User: The target is the antibiotic biosynthesis monooxygenase from a Gemmatimonadota bacterium.

Target sequence: MRSRPLHSEGSSSSRRRCLAITRINQFQAKPGEAAALREFLRSVIGLIRDAPGCRSCELLSQHDDPTRLAIIEVWDSIDAHQAAASGIPPTLLKRAQTLFAGPAQGAYYDPVSEEATHD

Starting binder sequence: LSIPPNASYYLFQNTPAGRQAYRVIDLYEEYERTGGDPRIRAEFIAAREIFYRLAEREERERRAQ

Predicted complex (target, then binder):
Amino acid sequence: MRSRPLHSEGSSSSRRRCLAITRINQFQAKPGEAAALREFLRSVIGLIRDAPGCRSCELLSQHDDPTRLAIIEVWDSIDAHQAAASGIPPTLLKRAQTLFAGPAQGAYYDPVSEEATHD
Amino acid sequence: LSIPPNASYYLFQNTPAGRQAYRVIDLYEEYERTGGDPRIRAEFIAAREIFYRLAEREERERRAQ
Repeated sequence: MRSRPLHSEGSSSSRRRCLAITRINQFQAKPGEAAALREFLRSVIGLIRDAPGCRSCELLSQHDDPTRLAIIEVWDSIDAHQAAASGIPPTLLKRAQTLFAGPAQGAYYDPVSEEATHD
Repeated sequence: LSIPPNASYYLFQNTPAGRQAYRVIDLYEEYERTGGDPRIRAEFIAAREIFYRLAEREERERRAQ
């Protein structure tokens, strides 16, 4: 009973688990605050990258406008993301509010082409 | 007097709870800047209660999807 493909019954559970959720967060720094915001977001990434259920986490700077930053995160589930985000001390995020030109924007994304016809 | 820990999650949402979390933090900063003004403290507590209600509603709606 060792290497058989014995978990076809678990395939929907495995597909659900394999279907990670992507979180994309977008930020814009106030004028003159881009470097500070980038360094702050690097510290946030350090906290969440090792959190349970984080598959990847990448900080991006917009090519033509370094005041615009994004974090692309891949999580096992929305619950895993919520738990990790809720673990960030609000006092650290108090500083982030002073760096933002406006509220951060974010949403969850499901994979669209999970069949991956060109794997 | 404290900012709700789960405010950190909502600061990255573009939702009513997220917008309220920013207001809660603004009032906390004003409370500290004014040396603990009791009127600002009362506004903070009221804003925090609104945040809790919005966050609860949004979590229910998310789980119902």

Advisor: All structures and binding outcomes here are predictions, with no measurements behind them.

User: The first round makes Y9->T and D26->N in the binder. Y9 lies against target H81, Q82, A85 and Y108, hydrogen bonding to Q82 and Y108, while D26 grazes target Q97. How is recognition affected?

Advisor: Predicted recognition suffers, so the starting design remains the baseline. No reliable binding arrangement emerges. Threonine may be too short to replace the tyrosine, though either substitution could be responsible.

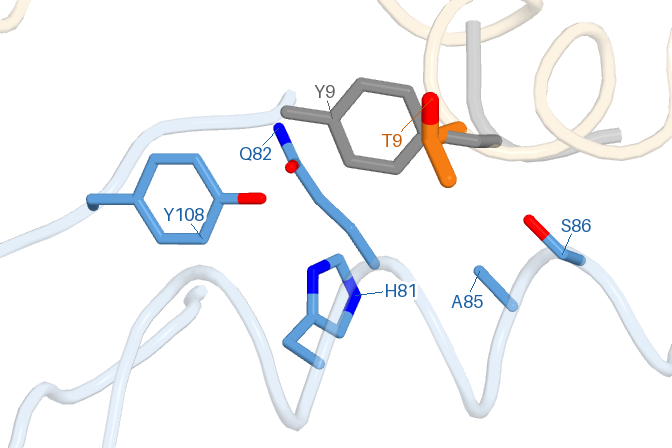
Binder Y9->T beside target H81, Q82 and Y108, with the old side chain gray, the new one orange and target residues blue. Dashes in these pictures mark polar contacts in a single prediction; a bond that most other predictions lack is treated as absent in the text.

User: Binder Q13 brushes target R23 and A104, while binder Y22 meets target Q97 and P103 and hydrogen bonds to the A104 backbone. After Q13->Y and Y22->M, how well does it bind?

Advisor: Less well than before, by prediction. Its placement is uncertain. Methionine lacks the hydroxyl for that hydrogen bond, which may contribute.

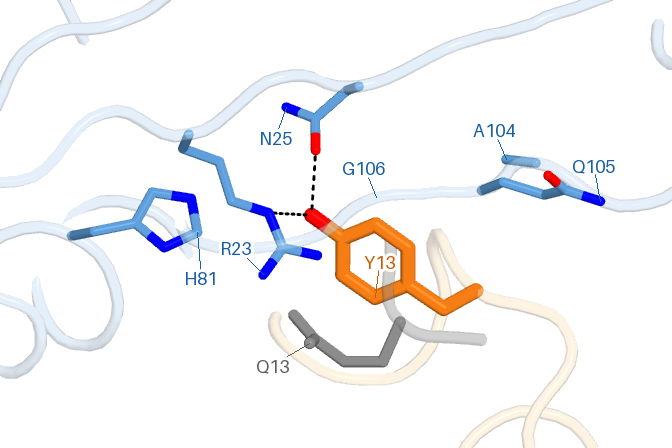
Binder Q13->Y near target R23, H81 and A104.

User: Binder P4 grazes target P90. Binder F12 nestles against target F27, L93 and A104, its backbone hydrogen bonding to R23. Briefly: P4->R with F12->E, and binding?

Advisor: The pair greatly impairs predicted binding and leaves no dependable complex. A charge among those hydrophobic side chains is plausibly costly, although its effect is not isolated.

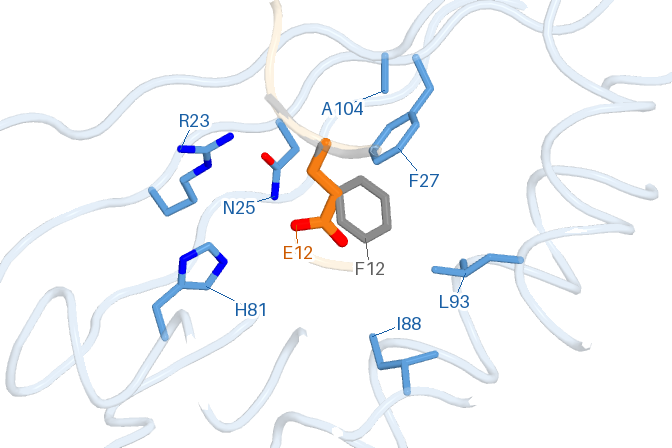
Binder F12->E, overlaid on the earlier pose, near target F27, L93 and A104.

User: Could F12->Y alone, at that same hydrophobic patch, give a tighter hold?

Advisor: No, the modelled hold stays similar, and the baseline stands. Tyrosine keeps the old contacts and adds target F100, while binder Y22 loses target P103. The patch apparently tolerates the hydroxyl without benefiting.

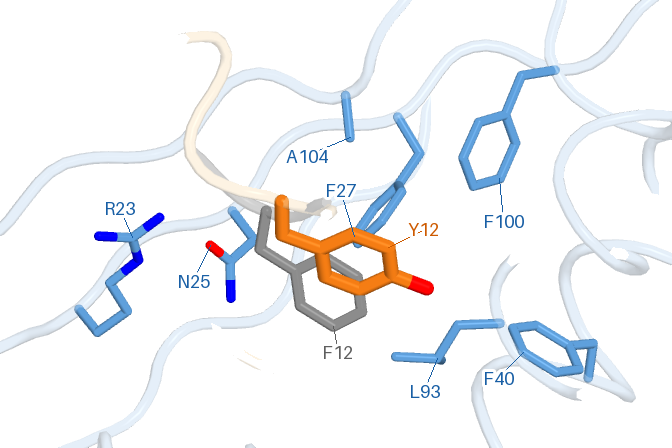
Binder F12->Y among target F27, L93, F100 and A104.

User: Binder N6 skims target S86, and Q13 lightly meets target R23 and A104. Can you explain how N6->S with Q13->Y affects recognition?

Advisor: Recognition is predicted to suffer greatly. There is no trustworthy arrangement to inspect, and such light original contacts do not explain the drop.

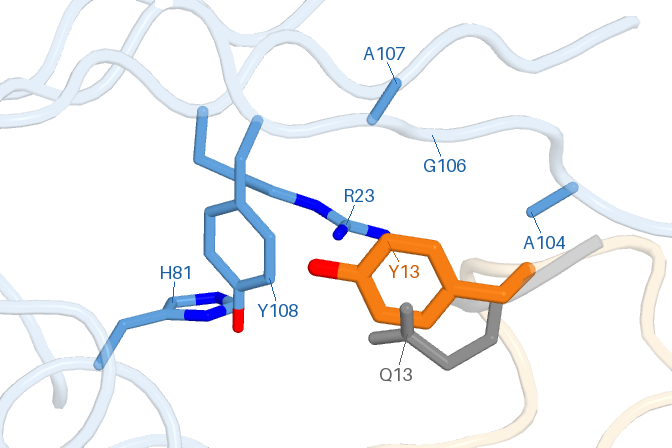
Binder Q13->Y, overlaid on the earlier pose, near target R23, H81 and Y108.

User: R62, in the binder's third helix, rests against target I78 and forms a salt bridge with D79. How good is binding after R62->H?

Advisor: It is expected to be weaker than before, with the placement unresolved. Histidine is shorter and mostly neutral, so it probably cannot maintain that charge pairing.

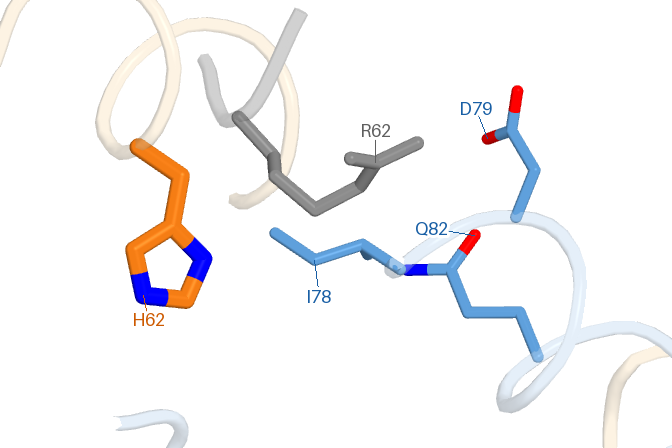
Binder R62->H near target I78, D79 and Q82.

User: Binder loop residue P5 grazes target S86, and I25, in the second helix, leans on target K94 and Q97. In brief, what do P5->E and I25->V do to binding?

Advisor: They improve predicted binding, and both enter the baseline. E5 still only grazes target S86, while V25 sits against target P90, T91 and K94. Binder L11 gains target P90 and a backbone hydrogen bond to Q97, binder Y22 trades target P103 for K94, and binder F12 loses its bond to target R23. The smaller valine may let the helices settle together better, but the credit belongs to the pair.

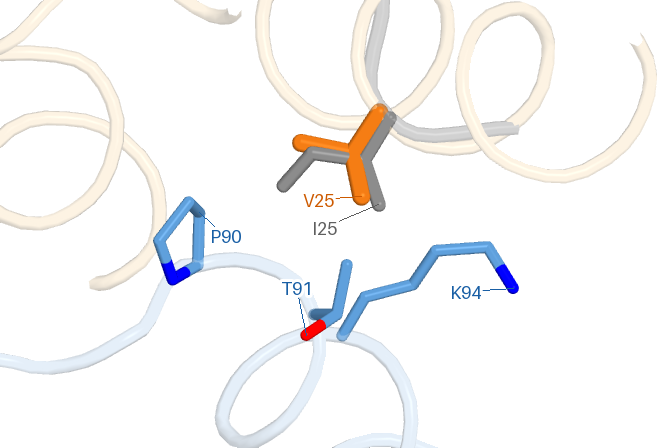
Binder I25->V near target P90, T91 and K94, with the old binder overlaid on the new pose.

User: Binder Y22 now touches target K94, and V25 touches target P90, T91 and K94. Could Y22->D with V25->F tighten the hold?

Advisor: No, the computed hold is far looser. D22 forms a salt bridge with target K94, but binder E29 loses its own bridge to that lysine and its contact with target T91. F25 keeps only target P90 and K94. The ring may crowd the site, or the acids may compete for the lysine.

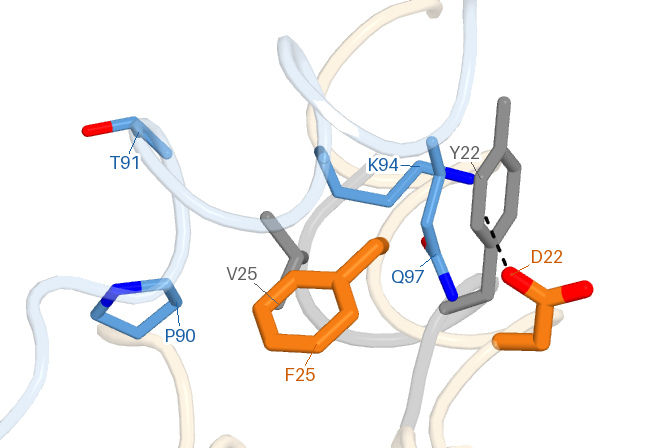
Binder V25->F and Y22->D near target P90, T91, K94 and Q97.

User: Binder S8 touches target S86 and I88, hydrogen bonding to the I88 backbone, and binder D26 forms a salt bridge with target K94. I wonder how S8->F with D26->G affects recognition.

Advisor: Modelled recognition suffers badly, and no clear complex emerges. Phenylalanine replaces a small hydrogen bonding group with bulk, while glycine removes a charge and may loosen the helix. Either could matter.

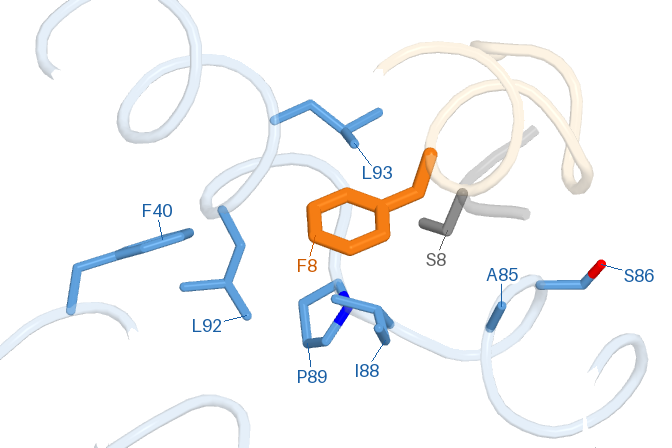
Binder S8->F near target S86, I88 and L93.

User: Binder Q13 only brushes target R23 in this baseline. After Q13->Y alone, how well does it bind?

Advisor: Far less well, the prediction suggests. Y13 contacts target R23 and H81 and hydrogen bonds to H81 and Y108, but the binder shifts. Its L11 and F12 gain contacts, yet L11 loses target P90, and Y9 loses target H81 and its bond to Y108. The new tyrosine seems to take over the partners of Y9, so added contacts need not help.

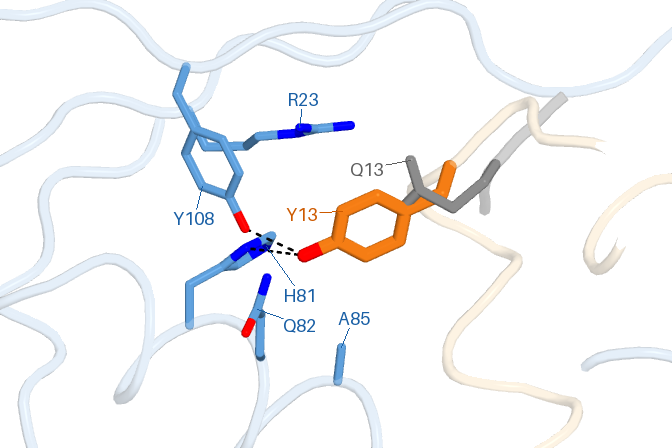
Binder Q13->Y beside target R23, H81 and Y108.

User: Binder I3 rests on target P90, while Y9 contacts target H81, Q82 and A85 and hydrogen bonds to Q82 and Y108. Briefly: I3->V with Y9->L, and binding?

Advisor: They sharply impair computed binding, leaving the contacts uncertain. Leucine offers neither ring nor hydroxyl, a plausible cost, though the shorter valine may contribute.

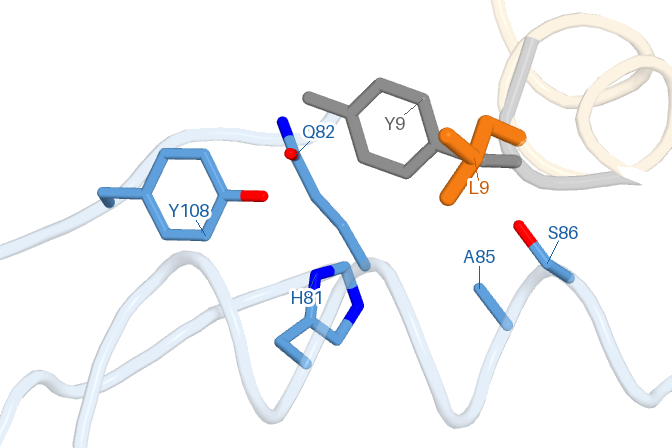
Binder Y9->L near target H81, Q82, A85 and Y108.

User: Could Q13->E, where the binder brushes target R23, give a tighter hold?

Advisor: No, a much looser hold is predicted. E13 forms a salt bridge with target R23, but binder V25 loses target P90 and T91, and binder E29 also loses T91. The bridge may come at the expense of the second helix's fit.

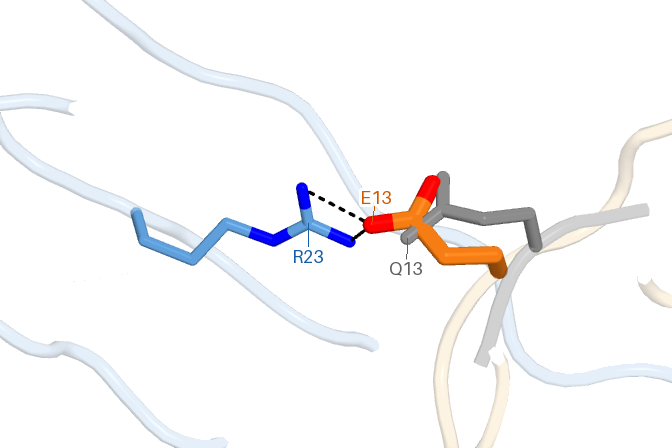
Binder Q13->E beside target R23.

User: Binder Y22 lies against target K94. Could you help me understand how Y22->M alone affects recognition?

Advisor: Predicted recognition suffers. M22 still touches target K94, so the contacts do not explain it. A broad ring may simply cover the lysine better.

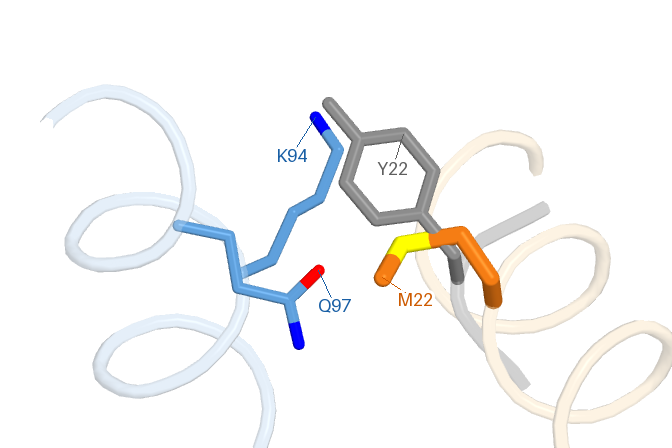
Binder Y22->M near target K94 and Q97.

User: Binder R63 forms a salt bridge with target D79. How does binding fare after R63->H?

Advisor: It is expected to be far weaker. H63 makes no lasting target contact, and binder R62 loses target I78. The long, positive arginine probably tethers this end of the third helix.

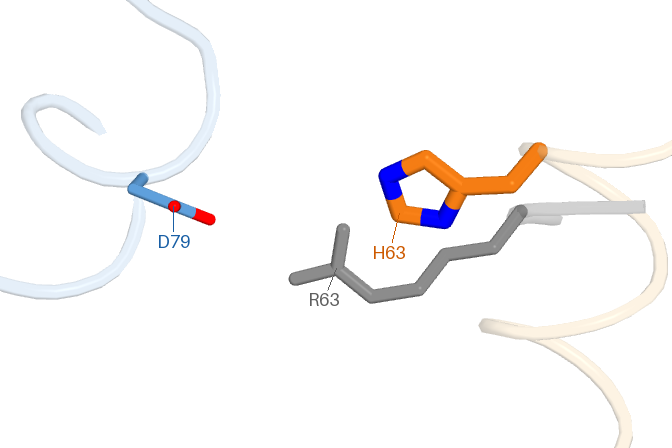
Binder R63->H near target D79.

User: Binder E5 skims target S86, while E29 touches target T91 and forms a salt bridge with K94. In short, what do E5->D and E29->N do to binding?

Advisor: They severely impair modelled binding, with no reliable placement. Neutral asparagine cannot keep the salt bridge, a likely cost that this round does not isolate.

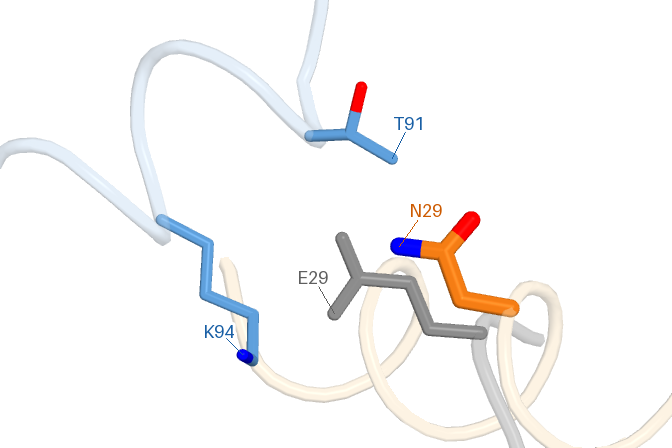
Binder E29->N, overlaid on the earlier pose, near target T91 and K94.

User: Binder L11 meets target P90 and L93, with a backbone hydrogen bond to Q97, and V25 meets target P90, T91 and K94. Could L11->Y with V25->S strengthen the hold?

Advisor: No, the predicted hold is far looser, and the arrangement is unclear. Tyrosine may be too bulky, or serine too small and polar, for the surface around target P90.

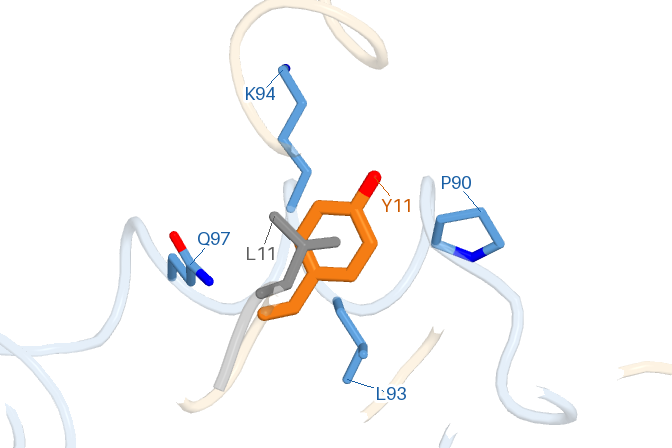
Binder L11->Y, overlaid on the earlier pose, near target P90, L93 and Q97.

User: Binder I3 also rests on target P90. I wonder what I3->K does to recognition.

Advisor: Computed recognition suffers greatly, and no convincing complex remains. A charged, flexible lysine is probably a poor partner for the nonpolar proline ring.

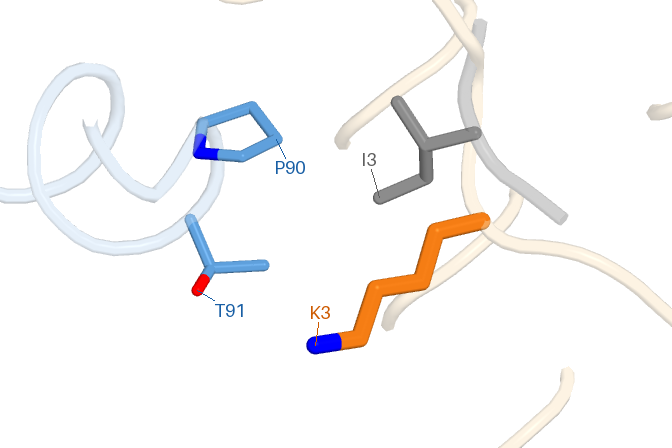
Binder I3->K, overlaid on the earlier pose, near target P90 and T91.

User: Binder Y9 engages target H81, Q82, A85 and Y108, and V25 engages target P90, T91 and K94. After Y9->N and V25->I, how well does it bind?

Advisor: Much less well, by prediction. N9 keeps target Q82 and hydrogen bonds to the S86 backbone, but loses the other partners. I25 lacks the contact with target T91, and binder L11 loses its bond to target Q97. Both the missing ring and the return to isoleucine may contribute.

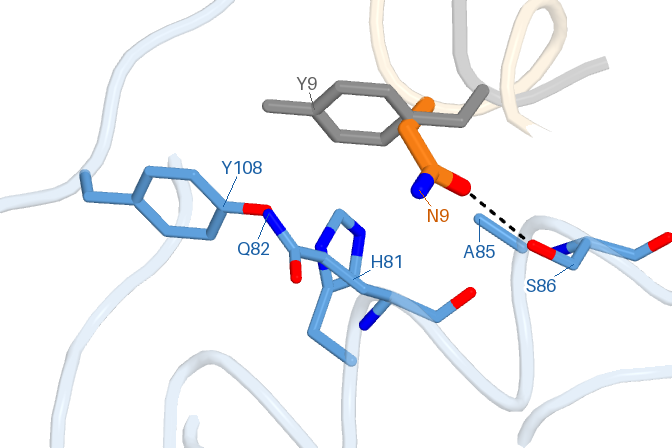
Binder Y9->N near target H81, Q82, S86 and Y108.

User: Binder F12, in the first helix, leans on target L93 in this baseline. Briefly: F12->M and binding?

Advisor: It improves predicted binding and joins the baseline. M12 keeps target L93, while binder Y9 loses its hydrogen bond to target Q82. The contacts do not explain the gain, though flexible methionine may fit this hydrophobic patch more comfortably than a ring.

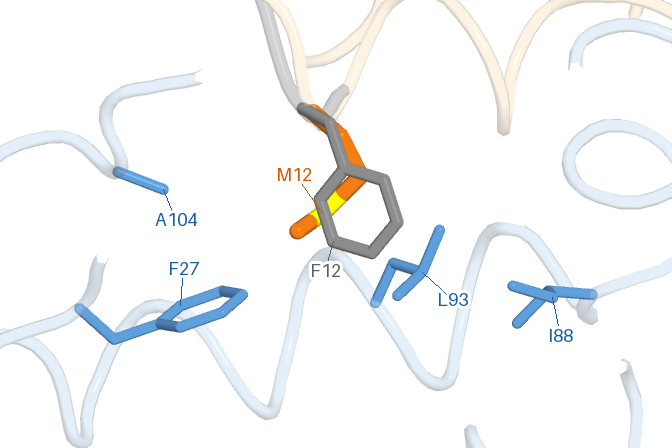
Binder F12->M among target F27, I88, L93 and A104.

User: Which design ranks best overall?

Advisor: The one carrying P5->E, F12->M and I25->V. It ranks far above the start in predicted binding, and its interface is modelled with confidence.

Its sequence: LSIPENASYYLMQNTPAGRQAYRVVDLYEEYERTGGDPRIRAEFIAAREIFYRLAEREERERRAQ

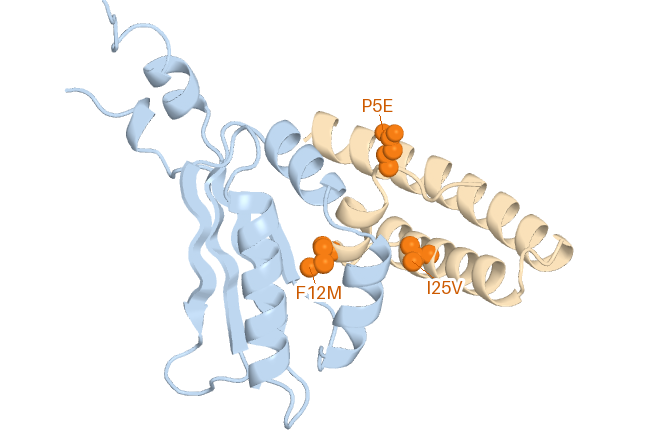
The whole final complex, with the target pale blue, the binder pale orange and side chains that differ from the start as orange spheres.

User: What does this target want from a binder?

Advisor: The predictions favor nonpolar side chains around target P90 and L93, supplied by binder I3, L11, M12 and a compact V25. They also favor a small S8 bonding to the target I88 backbone, and a Y9 whose ring and hydroxyl span target H81, Q82, A85 and Y108.

Around that core, binder Y22 covers target K94 and Q97, acidic D26 and E29 pair with target K94, and E29 also reaches target R95. Arginines at binder positions 62 and 63 suit target I78 and D79.

Single substitutions argue against lysine at binder position 3, methionine at 22, histidine at 62 or 63, and tyrosine or glutamate at 13, where the best design's glutamine hydrogen bonds to target R23. Paired substitutions warn less firmly against bulk at 8, 11 or 25, serine at 25, a negative charge at 12, and giving up Y9, D26 or E29. Above all, the predictions favor preserving this fit over adding a hydrogen bond or salt bridge that disturbs it.